Designing a minibinder against a BolA family protein

The chemical problem at this site is one of mixed character. A β-strand offers backbone hydrogen bonds, and beside it runs a helix, with nonpolar side chains lying among arginines, lysines and histidines. A binder has to cover the greasy parts without leaving charges buried and unpaired. Our target is a BolA family transcriptional regulator from unclassified Pelagibacteraceae, possibly a single domain of it.

Target sequence: MINCMNLEKIKNLLINISQFEIIKIIDNSSSHASHKGVQGLLNNLTHVEIHVKNPNNLNRLDIHRQIYNNLNSEIELGLHSIEIKILKN

The starting binder, 92 residues long: MEVLLLREKGRPVLVVLLDGPDEYINIYPFFPLPGTNEEAANGPISKLVSAEELRDAIKRTLDENGFRSDVEVTDLSEEKYWVRVIIEPKNQ

A model of the two together, with the target as the first chain:
């Protein structure tokens, strides 16, 4: 499944993050399949939802910046919505 | 709720910070070239505020940063809004 490979790619890009915990990665790209130029191109993710736990109580923008920086290559390929849900302990 | 316009790696990025039972960050790492009519921000966002509050907060943040935009917030599901931001061309 190409979508399974895309999620594994995101997981591998985030593997070096150690200050907070990635719990779940959800591909929401199919809810926006009508977007121009996204549906046939390289099967890249366009919309992702990431659930994290924040045991070290980092500022939310620090979490944002670490995720954004690690996903920059996907952003250049068409990822343009990243929802981060910071779960309670 | 806080909405910020940041620059990440030189790129304008819209960030929506929501407070609720779980904390949320939505990141819209885009802004198309002026005059292209590309959608600038799309994404499901959790229903933690009213659609009107979310629309107004995003629109206000874009206005304060010199962008003319069309912001739509509609239902995607019981738990999520669909947020659509189109940045209007500056040549008007």
């Amino acid at each position: 499944m190409i979508n399974c490979m895309n999620l594994e790619k995101i997981k591998n890009l985030l593997i070096n993050i150690s200050q907070f915990e990635i719990i779940k990665i959800i591909d929401n790209s199919s809810s926006h399949a009508s977007h121009k130029g996204v549906q046939g191109l390289l099967n890249n993710l366009t919309h992702v939802e990431i659930h994290v736990k924040n045991p070290n109580n980092l500022n939310r923008l620090d979490i944002h910046r670490q995720i954004y920086n690690n996903l920059n290559s996907e952003i250049e390929l068409g990822l343009h919505s990243i929802e981060i849900k910071i779960l309670k302990n | 709720m806080e909405v910020l316009l940041l620059r990440e790696k030189g790129r304008p990025v819209l960030v929506v910070l929501l407070d609720g039972p779980d904390e949320y960050i939505n990141i819209y790492p885009f802004f198309p070239l002026p005059g292209t009519n590309e959608e600038a921000a799309n994404g499901p966002i959790s229903k933690l505020v009213s659609a009107e509050e979310l629309r107004d907060a995003i629109k206000r943040t874009l206005d304060e940063n010199g962008f003319r935009s069309d912001v739509e917030v509609t239902d995607l599901s019981e738990e999520k809004y669909w947020v659509r931001v189109i940045i209007e061309p500056k040549n008007q």

Every structure and binding effect we discuss is computed, and none is measured. In the starting model, the binder's third strand pairs with target I82, I84 and I86, while its first two strands lie against the helix carrying target R60, L61, H64 and Y68. At each step a script makes substitutions in the binder, and we compare the result with the parent sequence, the best design so far.

1. We begin with L6W and E23W. Binder L6 only grazes target L61, H64 and R65, while E23 lies against target I86 and forms a salt bridge with R60. Binding-wise, the variant is predicted to be about unchanged, so the parent stays. W6 settles onto the helix, and W23 covers target R60, I86 and K88, keeping the backbone pairing. The added surface may simply offset the lost salt bridge.

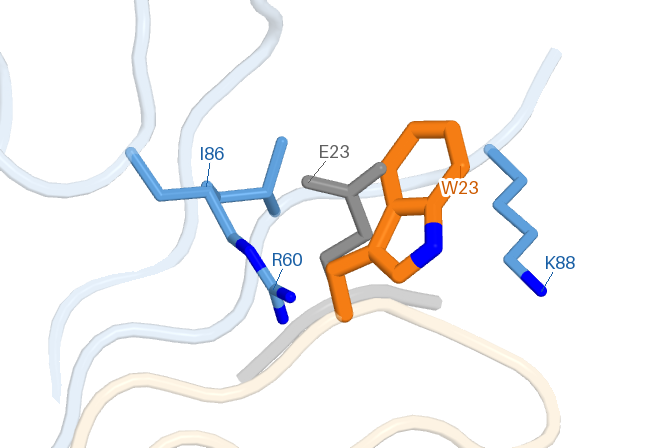
E23W beside target R60, I86 and K88, with the old side chain gray, the new one orange and target residues blue. Only one of the repeated predictions is pictured each time, with dashes for its possible hydrogen bonds; a bond that most other predictions lack is treated as absent in the text.

2. Next come I25M and P44L. Binder I25 rests on target R60, I84 and I86 and pairs with the backbone of I84; P44 sits against target N28 and H32. The predicted change in binding is a large decrease. No reliable complex emerges, so we have no new contacts to inspect. Losing a strand-favoring, β-branched residue or a rigid proline could each be responsible.

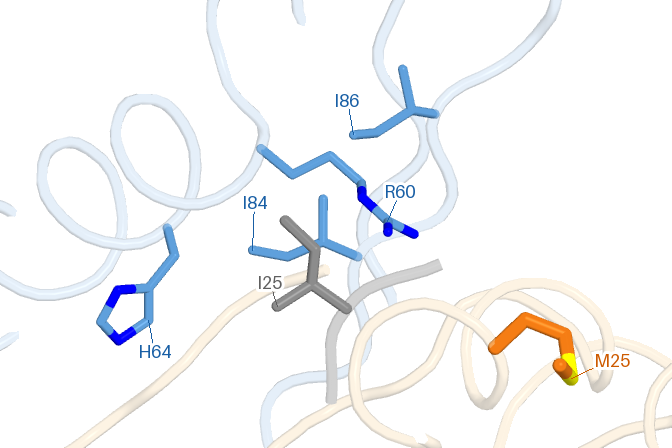
I25M laid onto the parent's pose, with target R60, H64, I84 and I86.

3. Now take P21W and I25Q. Binder P21, in a loop, makes a backbone hydrogen bond to target K88, and I25 lies between the target's helix and strand. Here we note that predicted binding goes down sharply. The model cannot place the binder with confidence. A polar amide probably suits those target isoleucines poorly, though tryptophan may also disturb the loop.

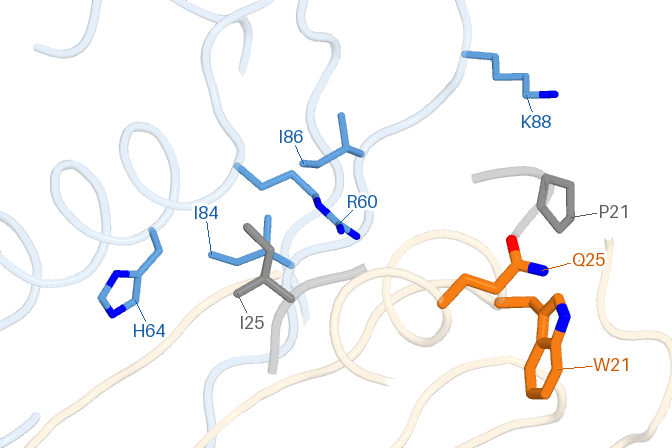
I25Q and P21W superimposed on the parent's pose, near target R60, H64, I84, I86 and K88.

4. Consider L6F and D22E. Binder L6 skims the target helix; D22 touches target K85 and L87, with a salt bridge to K85 and a hydrogen bond to the K88 backbone. Swap these in and we get a stronger predicted binder, which becomes the parent sequence. F6 packs against target L61, and E22 lies along K85 and I86 without the aspartate's polar bonds. Elsewhere, binder I25 reaches target I63 and R11 reaches I75. Better nonpolar packing is a plausible reason, but we cannot credit either substitution alone.

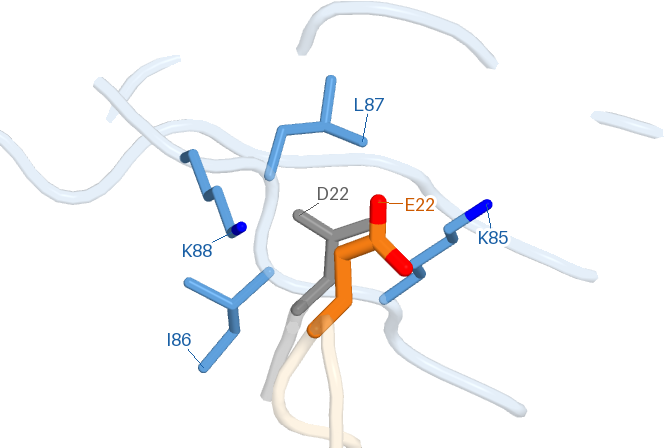
D22E with target K85, I86, L87 and K88.

5. We pair P21W with I45H. Binder P21 now just brushes target K88, and I45, on the fourth strand, brushes E83. In binding terms, the variant is predicted to be severely impaired. It has no dependable docked arrangement. Such light contacts do not explain that; perhaps these residues support the binder's own shape.

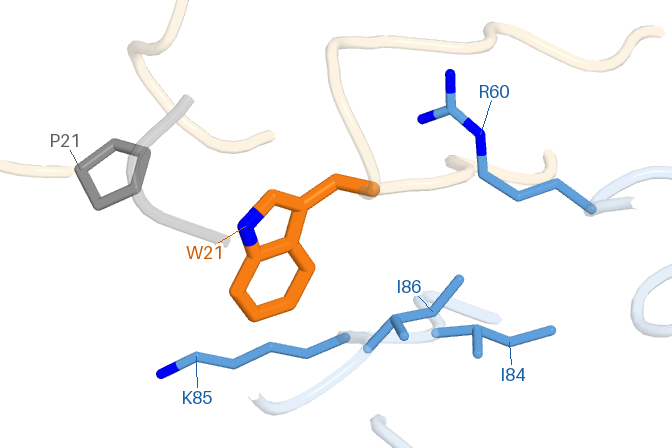
P21W placed on the parent's pose, with target R60, I84, K85 and I86.

6. This step makes Y24E and W82D. Binder Y24 lies over target E83 and K85, and W82, on the sixth strand, meets target H32, H35 and H47. The computed change in binding is essentially none, and we keep the parent. E24 still touches K85 but brings its charge near E83, and D82 has no lasting contact. Neither ring seems essential, although a new hydrogen bond from binder N42 to target H80 may compensate.

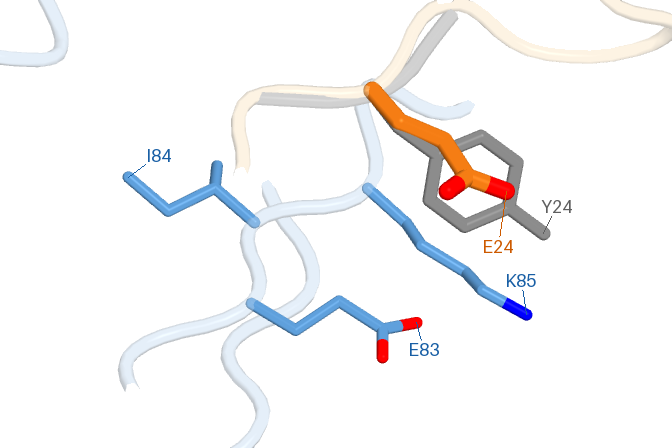
Y24E next to target E83, I84 and K85.

7. Now we make V13A and I25T. Binder V13 touches target Y68, and I25 nestles among target R60, I63, I84 and I86. Predicted binding, we find, falls a long way. A13 still reaches Y68. T25 keeps the backbone pairing and touches H64 and I84, but lets go of R60, I63 and I86. Threonine is also β-branched, so branching alone appears insufficient; the smaller, more polar side chain is our likelier suspect.

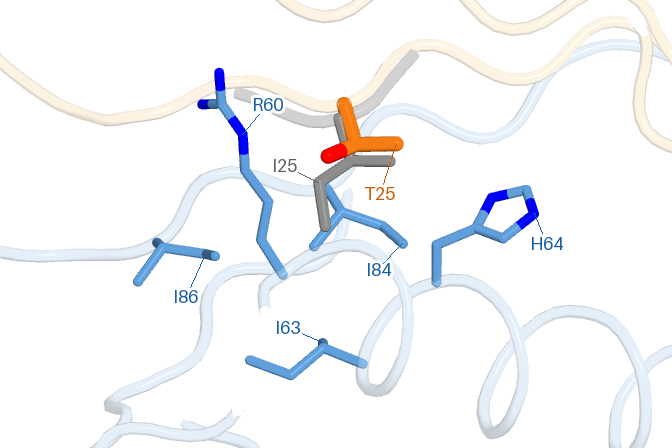
I25T among target R60, I63, H64, I84 and I86.

8. Next are two loop substitutions, R11E and E22I. Binder R11 touches target I75 and forms a salt bridge with E76, while E22 lies along target K85 and I86. With both swapped in, the design is expected to bind much like the parent, which stays. E11 makes no steady contact, and I22 retains K85. These charges are probably exposed enough that water competes well for them.

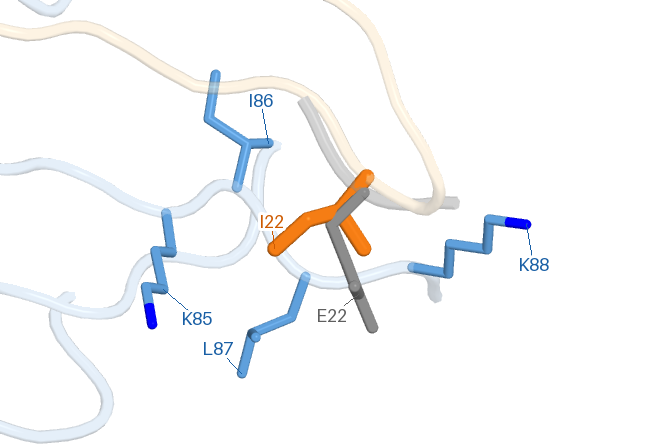
E22I alongside target K85, I86, L87 and K88.

9. We turn to L17I and I25K. Binder L17, on the second strand, covers target R60 and L61, and I25 occupies its niche beside R60. As for binding, the prediction is a badly impaired variant. No trustworthy pose is found. Lysine would put a positive charge among nonpolar groups and next to an arginine, a likely penalty, though L17I may contribute.

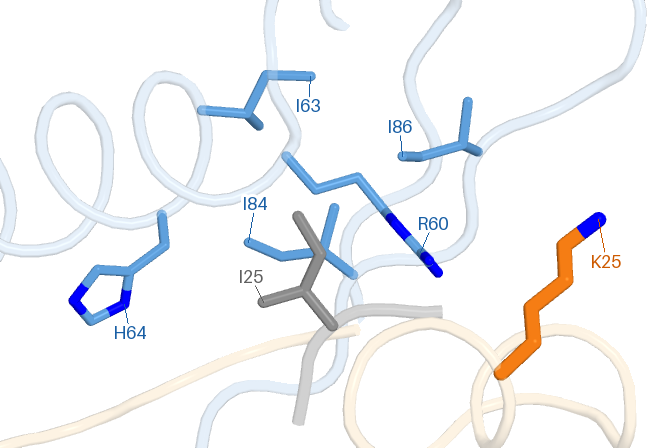
I25K overlaid on the parent's pose, with target R60, I63, H64, I84 and I86.

10. Here we have V13R and W82Y. Binder V13 contacts target Y68, and W82 leans on target H32, H35 and H47. The predicted change in binding is an increase, and this becomes our parent sequence. R13 extends along target H64 and Y68 and hydrogen-bonds to H64, despite the like charge of R65 nearby. Y82 only skims target H32, H47 and H80, while binder F6 and I25 pick up H64. Fuller coverage of that histidine may explain the gain, though the two substitutions are not separated.

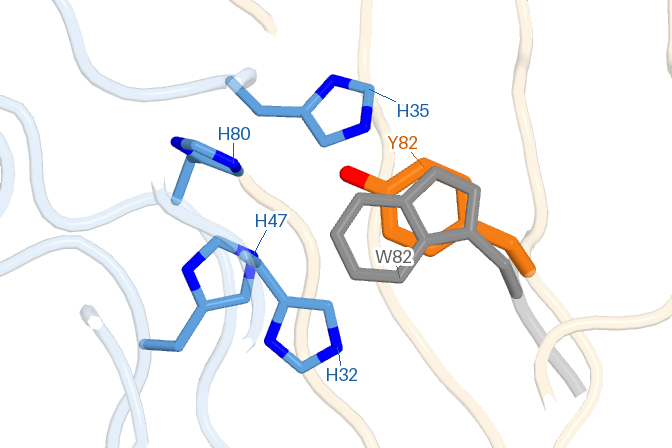
W82Y with target H32, H35, H47 and H80.

11. Take F6I and E22D. In this parent, binder F6 spans target L61, H64 and R65, and E22 forms a salt bridge with target K85. We note that predicted binding stays put, and so does the parent. I6 touches just H64, whereas D22 keeps the bridge and regains L87 and the K88 backbone hydrogen bond. A gain at the loop may balance a loss at the helix.

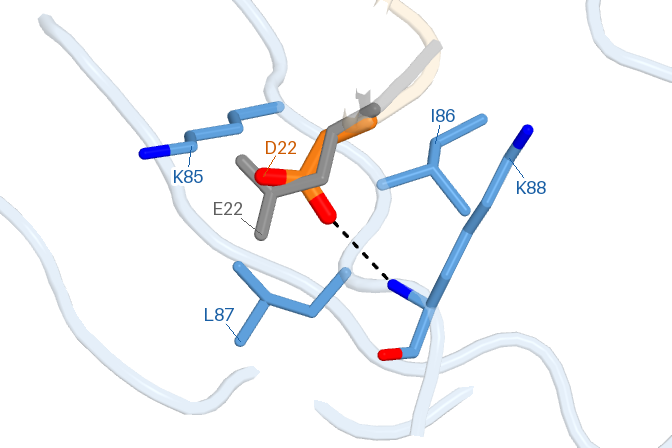
E22D near target K85, I86, L87 and K88.

12. Now come R13L and P21Y. Binder R13 engages target H64 and Y68, and P21 lightly touches target K88. Put these in and the binder ends up weaker in the prediction. Y21 packs against K88, but L13 holds only Y68, and binder I27 and P29 slip off that tyrosine. This fits a role for arginine's reach and hydrogen bond, although replacing the proline may also cost something.

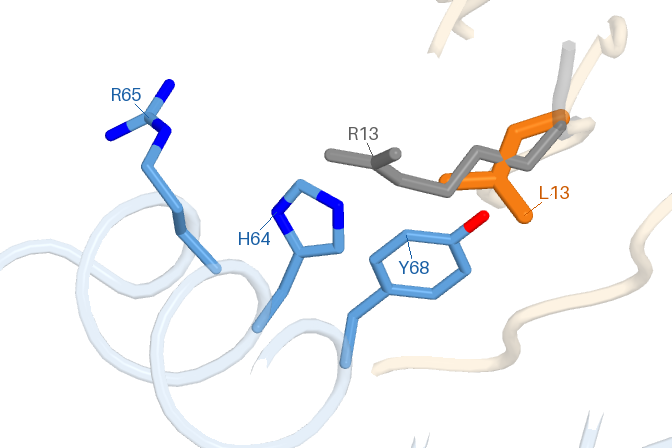
R13L facing target H64, R65 and Y68.

13. We change neighbors on the fourth strand, G43N and P44L. Binder G43 grazes target S81, and P44 sits against target H32 and H47. Binding-wise, the variant is computed to be greatly impaired. The model finds no convincing complex. As in step 2, P44L is present, hinting that this segment depends on its compact shape, but the glycine could matter too.

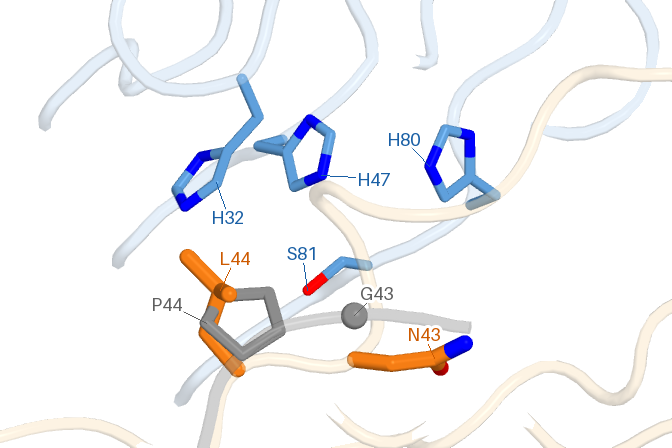
P44L and G43N set onto the parent's pose, with target H32, H47, H80 and S81.

14. Next we try E23H and N42T. Binder E23 rests on target R60 and I86, and N42 hydrogen-bonds to target H80. The expected change in binding is negligible, so neither is kept. H23 retains R60 and the backbone pairing with I86, while T42 merely brushes target H80 and S81. At position 23, the backbone seems to count for more than the side chain.

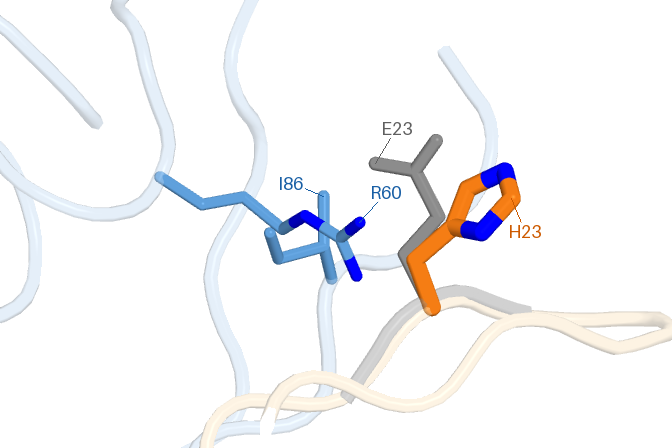
E23H beside target R60 and I86.

15. Consider E8A and L76K. Binder E8, in a loop, forms a salt bridge with target R65, and L76, on the fifth strand, touches target H32. On this pair, predicted binding holds level, and the parent stands. A8 loses contact, and K76 barely reaches target S31 and H32. Both original interactions look peripheral.

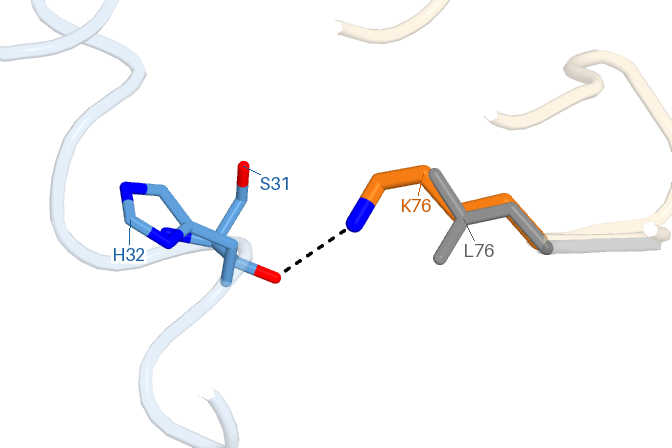
L76K with target S31 and H32.

16. Now we combine E22D with F31L. Binder E22 pairs with target K85, and F31, in a loop, lies against target I75 and H80. Make the swap and we have a far weaker predicted binder. The pose shifts, and neither new residue holds a steady contact. Since E22D was tolerated in step 11, albeit with another partner, suspicion falls on F31L. The broad ring may steady this end of the interface.

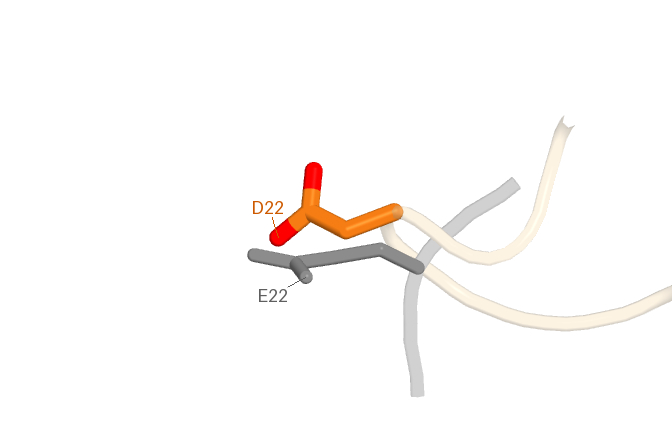
E22D, with the old binder laid onto the new pose and no target residue close enough to draw.

17. Here are I25Y and P44G. Binder I25 is surrounded by target R60, I63, H64, I84 and I86, and P44 meets target H32 and H47. For binding, the prediction is severe impairment. The binder cannot be confidently docked. Tyrosine may be too bulky for that niche, and glycine may loosen the fourth strand.

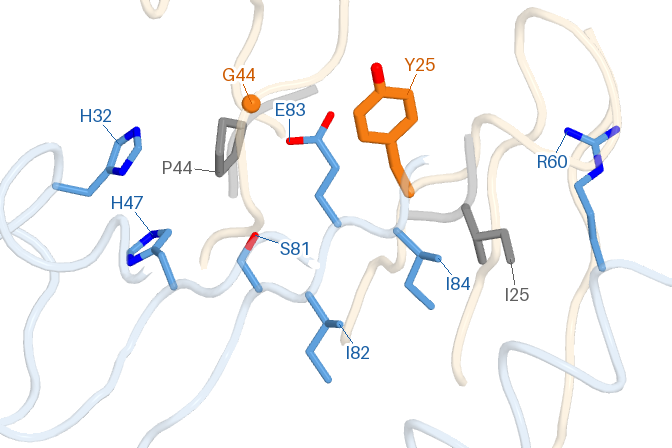
I25Y and P44G mapped onto the parent's pose, with target H32, H47, R60, S81, I82, E83 and I84.

18. We move to V15L and P44Y. Binder V15 glances off target L61 and H64, and P44 abuts target H32 and H47. The modelled change in binding is a steep decrease. L15 packs on H64, and Y44 touches target N28 and H47, with a backbone hydrogen bond to S81. Yet binder R13 loses its packing on H64, and F31 loses I75. The larger side chains may be displacing more useful contacts.

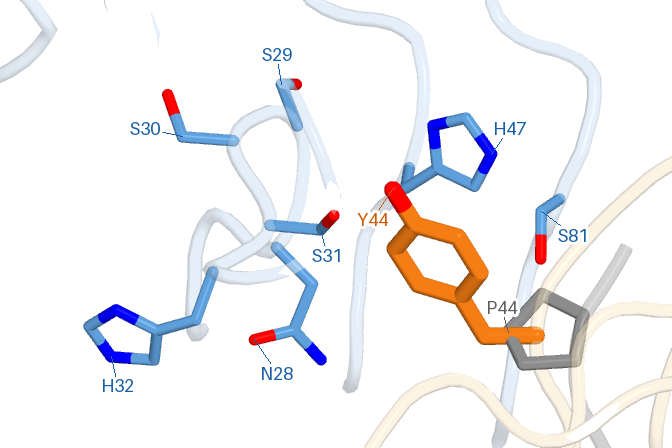
P44Y with target N28, S29, S30, S31, H32, H47 and S81.

19. Take E23Q and N42Y. Binder E23 lies against target R60 and I86, and N42 has its hydrogen bond to target H80. We note that predicted binding scarcely moves, and the parent is retained. Q23 preserves the packing and strand pairing, while Y42 rests on H80 and bonds to it through the backbone. Again, a negative charge at position 23 appears dispensable.

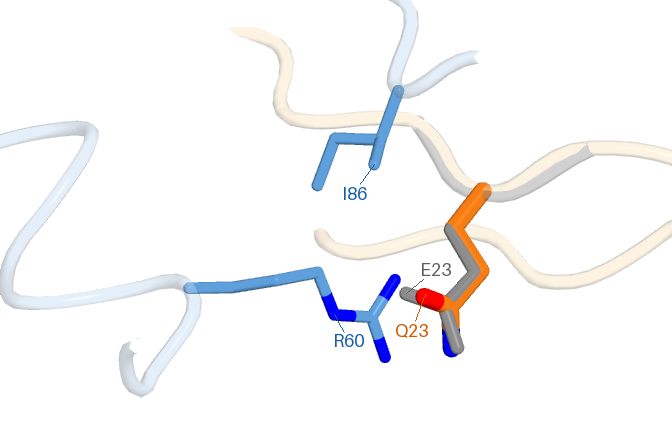
Q23 replacing E23 beside target R60 and I86.

Our best design is the one from step 10, carrying L6F, V13R, D22E and W82Y. It is predicted to bind far better than the starting design, with a confidently modelled interface.

Final sequence: MEVLLFREKGRPRLVVLLDGPEEYINIYPFFPLPGTNEEAANGPISKLVSAEELRDAIKRTLDENGFRSDVEVTDLSEEKYYVRVIIEPKNQ

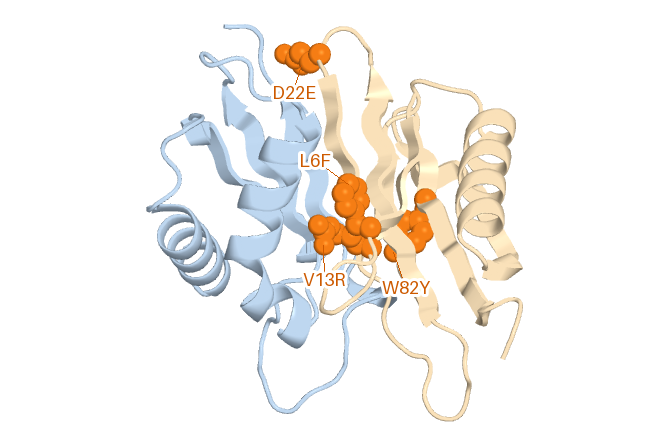
The whole final complex, with the target pale blue, the binder pale orange and side chains that differ from the start as orange spheres.

So what does this target want? The predictions favor strand pairing between binder positions 23, 25 and 27 and target I86, I84 and I82, with isoleucine at 25 filling the nonpolar niche between strand and helix. On the helix, they favor hydrophobic cover at binder positions 6 and 17, and a long, hydrogen-bonding arginine at 13 against target H64 and Y68. Farther along, they favor phenylalanine at 31 against target I75 and H80, and a compact proline at 44 beside target H32 and H47. Binder positions 8, 11, 23, 24, 42, 76 and 82 appear permissive, and the outer salt bridges seem to add little.

The predictions argue against polar, charged, flexible or bulky replacements for binder I25, against replacing P44, and against large aromatics in place of P21. Because every substitution came with a partner, these preferences remain inferences, best supported where the same position recurs with the same result.